Mutating a helical minibinder against a Pseudomonas single-stranded DNA-binding protein

The starting design was an 89-residue minibinder that set three helices against the strands and loops of a single-stranded DNA-binding protein from Pseudomonas. All structures and binding effects described here were computed, and none was measured experimentally.

Target sequence: MSNVTIKVSITASCTYRSGTSGAGKPYTMAEAYAHLPGCDFPQKFSYYCRSEQEVLPTGDYEVPLKGEVKDGRVVFDLDPRQGRRVSSEIRQAPAAAPKAAGA

Starting binder: SRLSKLLEELYDRLDDIFILFIDILAENGLDDDEIEKLANFFMFNAYTNSESVERYFRKFLGDGNEKARRVFREFERVKRELQEVKAKS

Predicted starting complex, target first:
Amino acid sequence: MSNVTIKVSITASCTYRSGTSGAGKPYTMAEAYAHLPGCDFPQKFSYYCRSEQEVLPTGDYEVPLKGEVKDGRVVFDLDPRQGRRVSSEIRQAPAAAPKAAGA
Amino acid sequence: SRLSKLLEELYDRLDDIFILFIDILAENGLDDDEIEKLANFFMFNAYTNSESVERYFRKFLGDGNEKARRVFREFERVKRELQEVKAKS
Repeated sequence: MSNVTIKVSITASCTYRSGTSGAGKPYTMAEAYAHLPGCDFPQKFSYYCRSEQEVLPTGDYEVPLKGEVKDGRVVFDLDPRQGRRVSSEIRQAPAAAPKAAGA
Repeated sequence: SRLSKLLEELYDRLDDIFILFIDILAENGLDDDEIEKLANFFMFNAYTNSESVERYFRKFLGDGNEKARRVFREFERVKRELQEVKAKS
């Protein structure tokens, strides 16, 4: 079993952004923090969702780190939606970004 | 803080680039499952491993995809601006 997991934290400050792309493709993107080995601080990243319903509530998640070989190189995939929530705290619904331009 | 706002604006520009990348995938006929997987792969890997991500997608999308080239150029520009902002702090 080559199951490596990364702790992913979704905090109250994590937001999501939804819309329709120029090609008419609906999208949702949400923020999360990855606690990567070798990094002193959690690393912010975004993950893709099919809809707002897939945006994860606040909490700590154990997320499988999936490795692949692409073009002769090892690359990794981290999708928090495939993780298991390990926090027992009360879940908070995710908040939409207030238009990311810093209104 | 002022630095915090600047970083937030740069991360918002990164998200705009990711949206353009989703367009490229859709325009190249990928289905929803493929777009979902590749969008997450790009979003997770591009900042820390941009050269490998770019090489993979150029091979995957072909050498003549001008929109993809523009997306990766803009991504590298935003990444450089982020690095400059972090170096000032």

Helix 1 lay along target S21, Y27 and M29. Helix 2 crossed the target strand carrying S46 and Y48, reached F76 through L78, and paired acidic side chains with target K25, R50 and R81. Helix 3 sat beside target K70, D71 and R73. Each mutant was made from, and compared with, the best binder so far, called the working design.

The D15E mutation lengthened a helix 1 aspartate that touched target M29 and hydrogen-bonded to S46. Computed binding stayed about level, and the mutation was not kept. The glutamate preserved both interactions and added a salt bridge to target R17, whose value may have been offset by the cost of ordering a longer side chain.

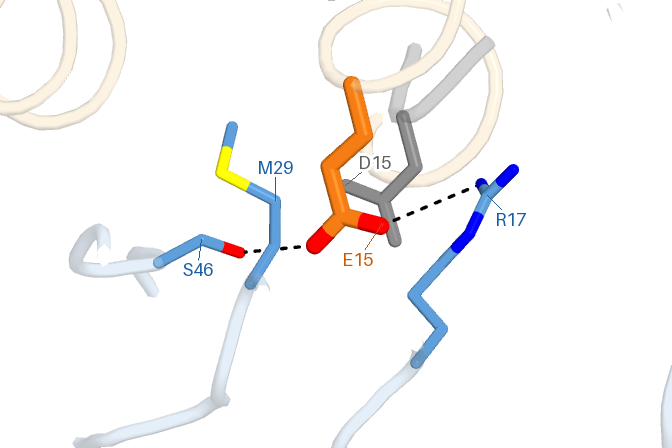
D15E, with the old side chain in gray, the new one in orange, and target R17, M29 and S46 in blue. Only one of the repeated predictions is pictured each time, with dashes for its possible hydrogen bonds; some don't hold up in repeat predictions, and the text doesn't count them.

I19S put serine in place of a helix 1 isoleucine resting against target S21, Y27 and M29. This was predicted to destabilize the complex. Serine reached only Y27, and the salt bridge to target R17 shifted from binder D16 to D12. The small polar group probably left uncovered a surface that isoleucine had shielded from water.

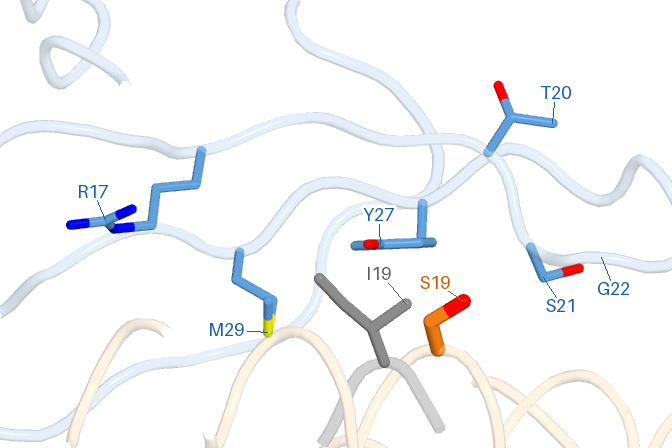
I19S with target R17, S21, Y27 and M29.

In helix 2, K37N removed the charge of a lysine that had no consistent partner on the target. The mutant was comparable by the score and was set aside. Asparagine found no lasting contact either, which likely explained the indifference.

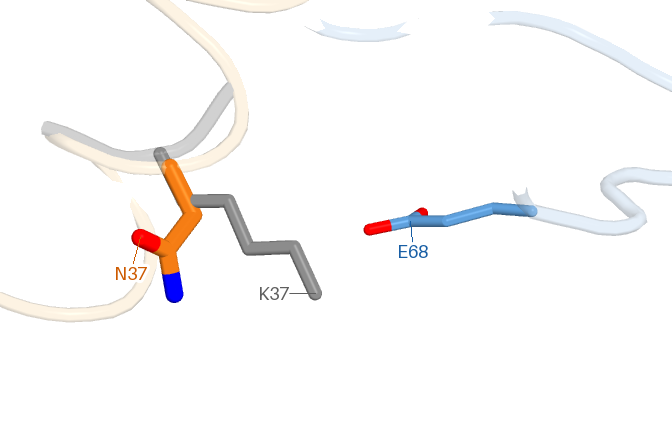
K37N with target E68.

M43Q made a polar residue of the helix 2 methionine that spanned target M29, S46, Y47 and Y48. Predicted binding hardly moved, so methionine stayed. Glutamine touched S46 and hydrogen-bonded to the backbone of Y48, apparently making up for the lost nonpolar contact.

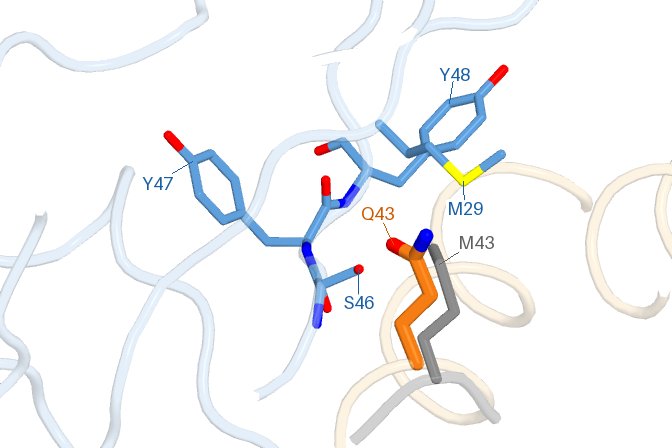
M43Q with target M29, S46, Y47 and Y48.

M43I exchanged the same methionine for a branched hydrocarbon. The mutant was expected to be a weaker binder. Isoleucine retained target S46 and Y47 but missed M29 and Y48, while binder F41 parted from target K70. Together with the glutamine result, this suggested that unbranched reach mattered more here than hydrophobicity.

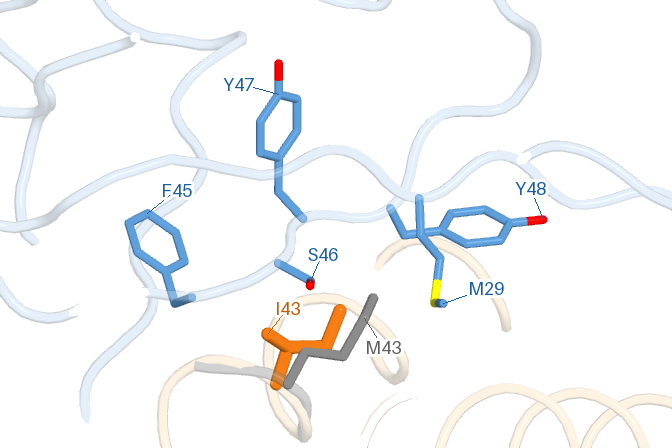
M43I among target M29, F45, S46, Y47 and Y48.

I22M altered a helix 1 isoleucine lying against target K25 and Y48. Computed binding was essentially unchanged, and isoleucine was retained. Methionine touched only Y48, and binder N40 stopped packing against that tyrosine, so the extra flexibility seemed to rearrange the site without benefit.

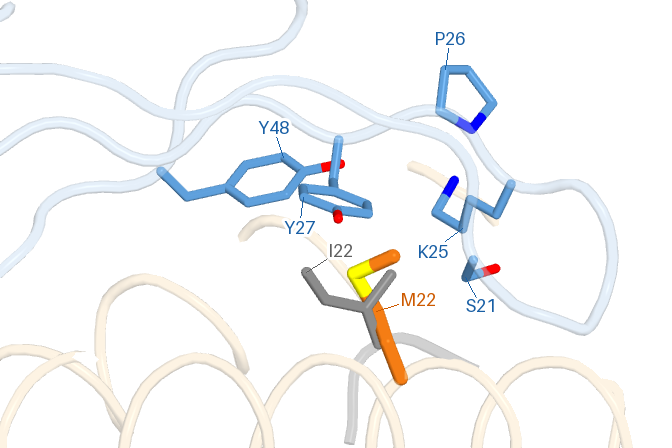
I22M near target K25, Y27 and Y48.

D12N neutralized a helix 1 aspartate that made a backbone hydrogen bond with target R17. The mutation was predicted to boost binding and entered the working design. Asparagine only grazed R17, so the contacts did not explain the gain. One possibility was reduced repulsion from the binder's own D15 and D16.

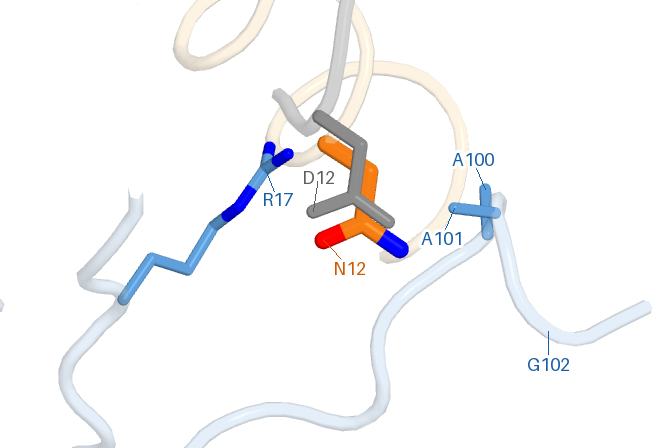
D12N with target R17, A100, A101 and G102.

N40K placed lysine where a helix 2 asparagine leaned on target Y48 and hydrogen-bonded to its backbone. Computed binding went down sharply. The binder could no longer be placed reliably, leaving its new contacts unknown. A short amide suits an exposed strand backbone, and the longer, charged lysine probably could not reproduce that geometry.

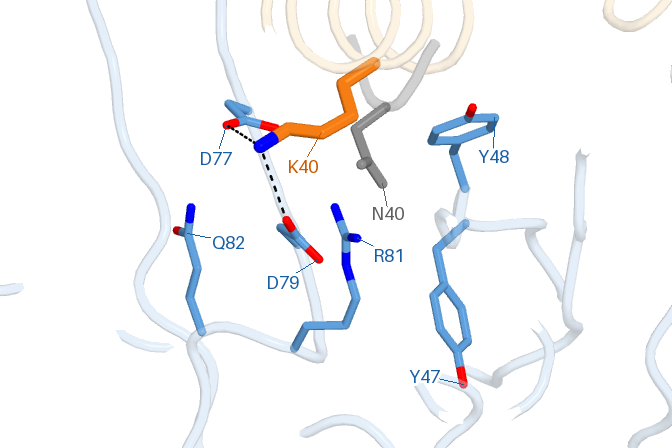
N40K with target Y47, Y48, D77, D79 and R81.

E36D shortened a helix 2 glutamate that lay against target Y48, R50 and R81 and formed a salt bridge with R81. The mutant was inferior by the score. Aspartate paired with both arginines but sat near the negative charge of target D79. Among other shifts, binder D15 lost its hydrogen bond to target S46, and binder M43 lost touch with target Y48. The shorter acid may have reached its partners at the expense of the fit elsewhere.

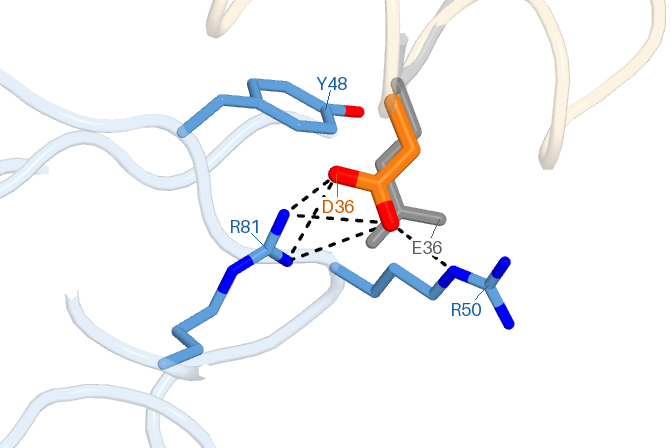
E36D beside target Y48, R50 and R81.

In helix 3, R55K replaced an arginine that rested against target R73 despite their shared charge. It was predicted to diminish binding greatly. Lysine remained near R73 but no longer packed against it. Flat guanidinium groups can stack on one another, so lysine plausibly kept the repulsion while losing the compensating contact.

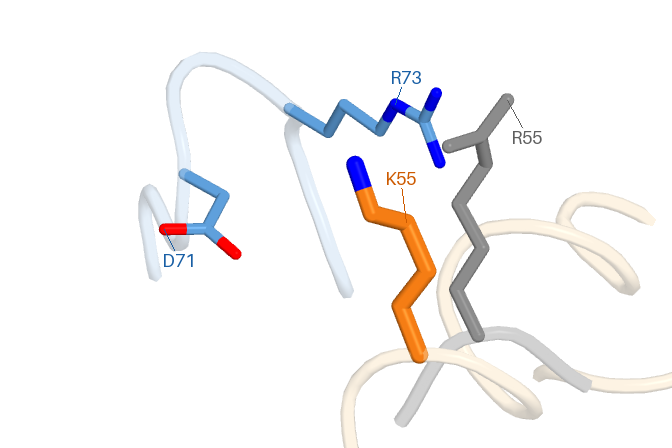
R55K with target D71 and R73.

F44V removed a helix 2 aromatic ring that lay across target F45, F76, D77 and L78. A much weaker binder was expected, and no dependable arrangement of the complex emerged. Valine was presumably too small to cover this broad, largely hydrophobic patch.

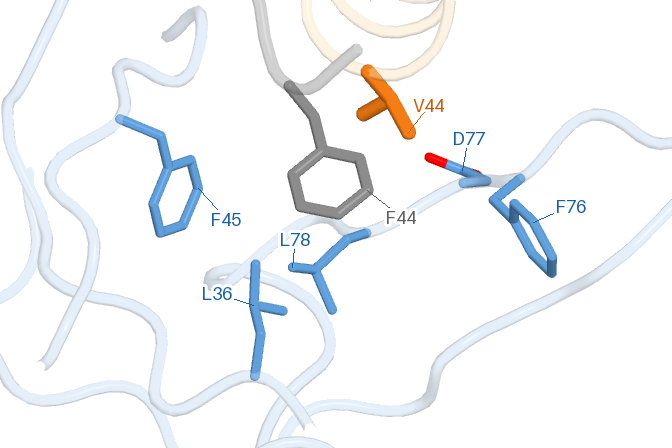
F44V with target L36, F45, F76, D77 and L78.

A39I enlarged a helix 2 alanine that touched target Y48. The predicted stability of the complex was about the same, and the mutation was not adopted. Isoleucine also met Y48, but binder I35 lost contact with target K25, perhaps cancelling any benefit of the added bulk.

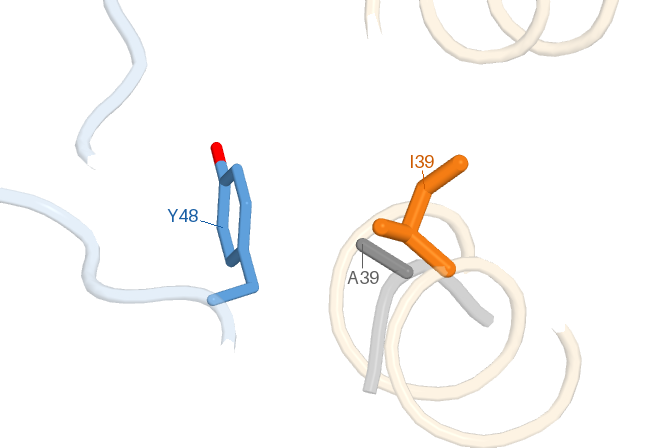
A39I beside target Y48.

I35W introduced tryptophan for the helix 2 isoleucine that leaned on target K25. This was predicted to destabilize the complex severely. The binder's position became too uncertain to assign contacts, though the large, rigid indole may simply have lacked room.

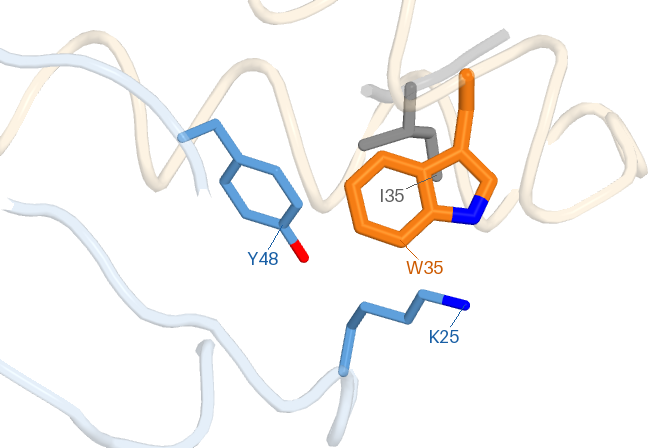
I35W with target K25 and Y48.

A39M substituted methionine for the alanine facing target Y48. Computed binding went up, and the mutation joined D12N in the working design. Y48 remained the only partner, but a long, flexible, sulfur-containing side chain could probably fit its ring more closely than alanine or isoleucine did.

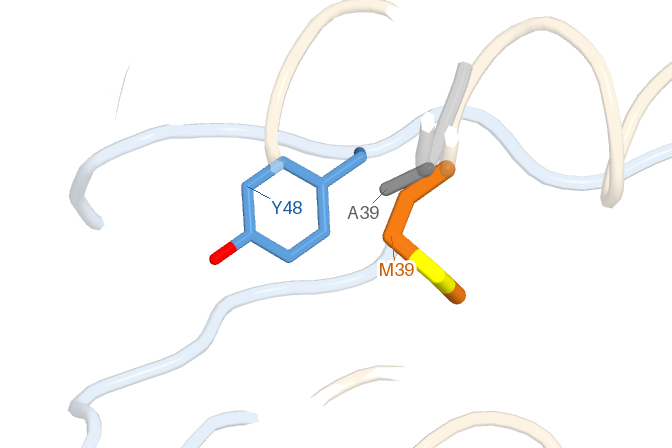
A39M beside target Y48.

S52E put an acid in place of a helix 3 serine with no persistent target contact. The mutant was superior by the score and became the working design. Glutamate formed a salt bridge with target R73 and lay against V75, although binder D15 lost contact with target R17. The new charge may also have eased repulsion between target R73 and binder R55.

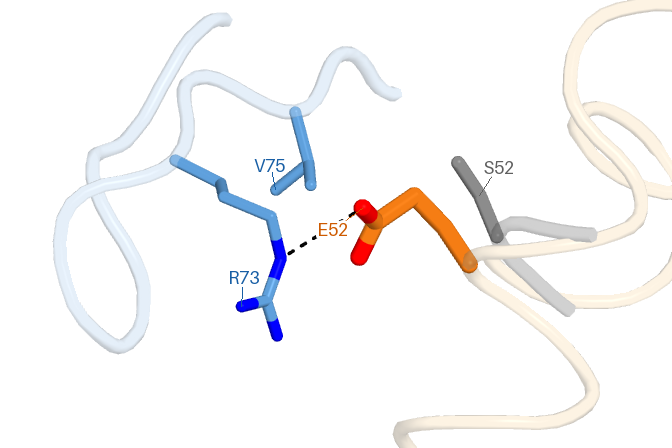
S52E with target R73 and V75.

M39V shortened the methionine now resting on target Y48. The mutant was far inferior by the score. Valine still touched Y48, but binder E36 came near the like charge of target D79, and binder E52 shifted its packing from target V75 to R73. Lost reach may have reseated the binder, but since alanine and isoleucine had been comparable earlier, the size of the drop was not fully explained.

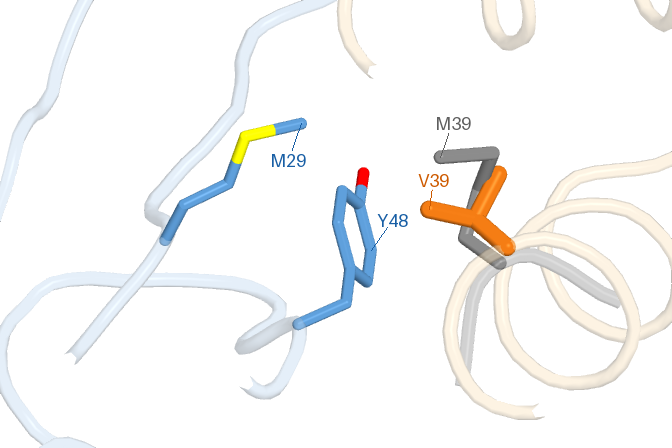
M39V with target M29 and Y48.

The best design overall was D12N+A39M+S52E. It had a confidently modelled interface and was expected to be a far stronger binder than the starting design.

Final binder: SRLSKLLEELYNRLDDIFILFIDILAENGLDDDEIEKLMNFFMFNAYTNSEEVERYFRKFLGDGNEKARRVFREFERVKRELQEVKAKS

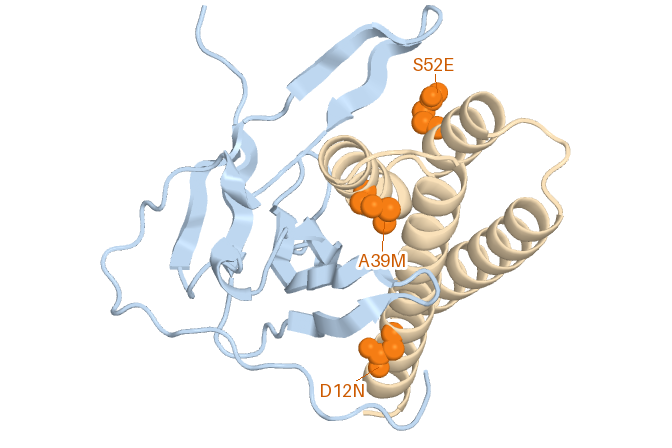
The final complex, with the target in pale blue, the binder in pale orange, and the side chains changed by D12N+A39M+S52E as orange spheres.

The predictions favored an interface carried by helix 2, with a large aromatic at binder position 44 for the patch around target F76, asparagine at 40 for the backbone of target Y48, and methionine at 39 against that tyrosine. They also favored a long unbranched side chain at 43 and glutamate over aspartate at 36. In the flanking helices, the preferences were hydrophobic bulk at 19, neutral asparagine at 12, and glutamate at 52 with arginine at 55 to engage target R73. The substitutions tried at 15, 22 and 37 made little difference. The predictions argued against small residues at 19 and 44, tryptophan at 35, valine at 39, isoleucine at 43, and lysine at 40 or 55.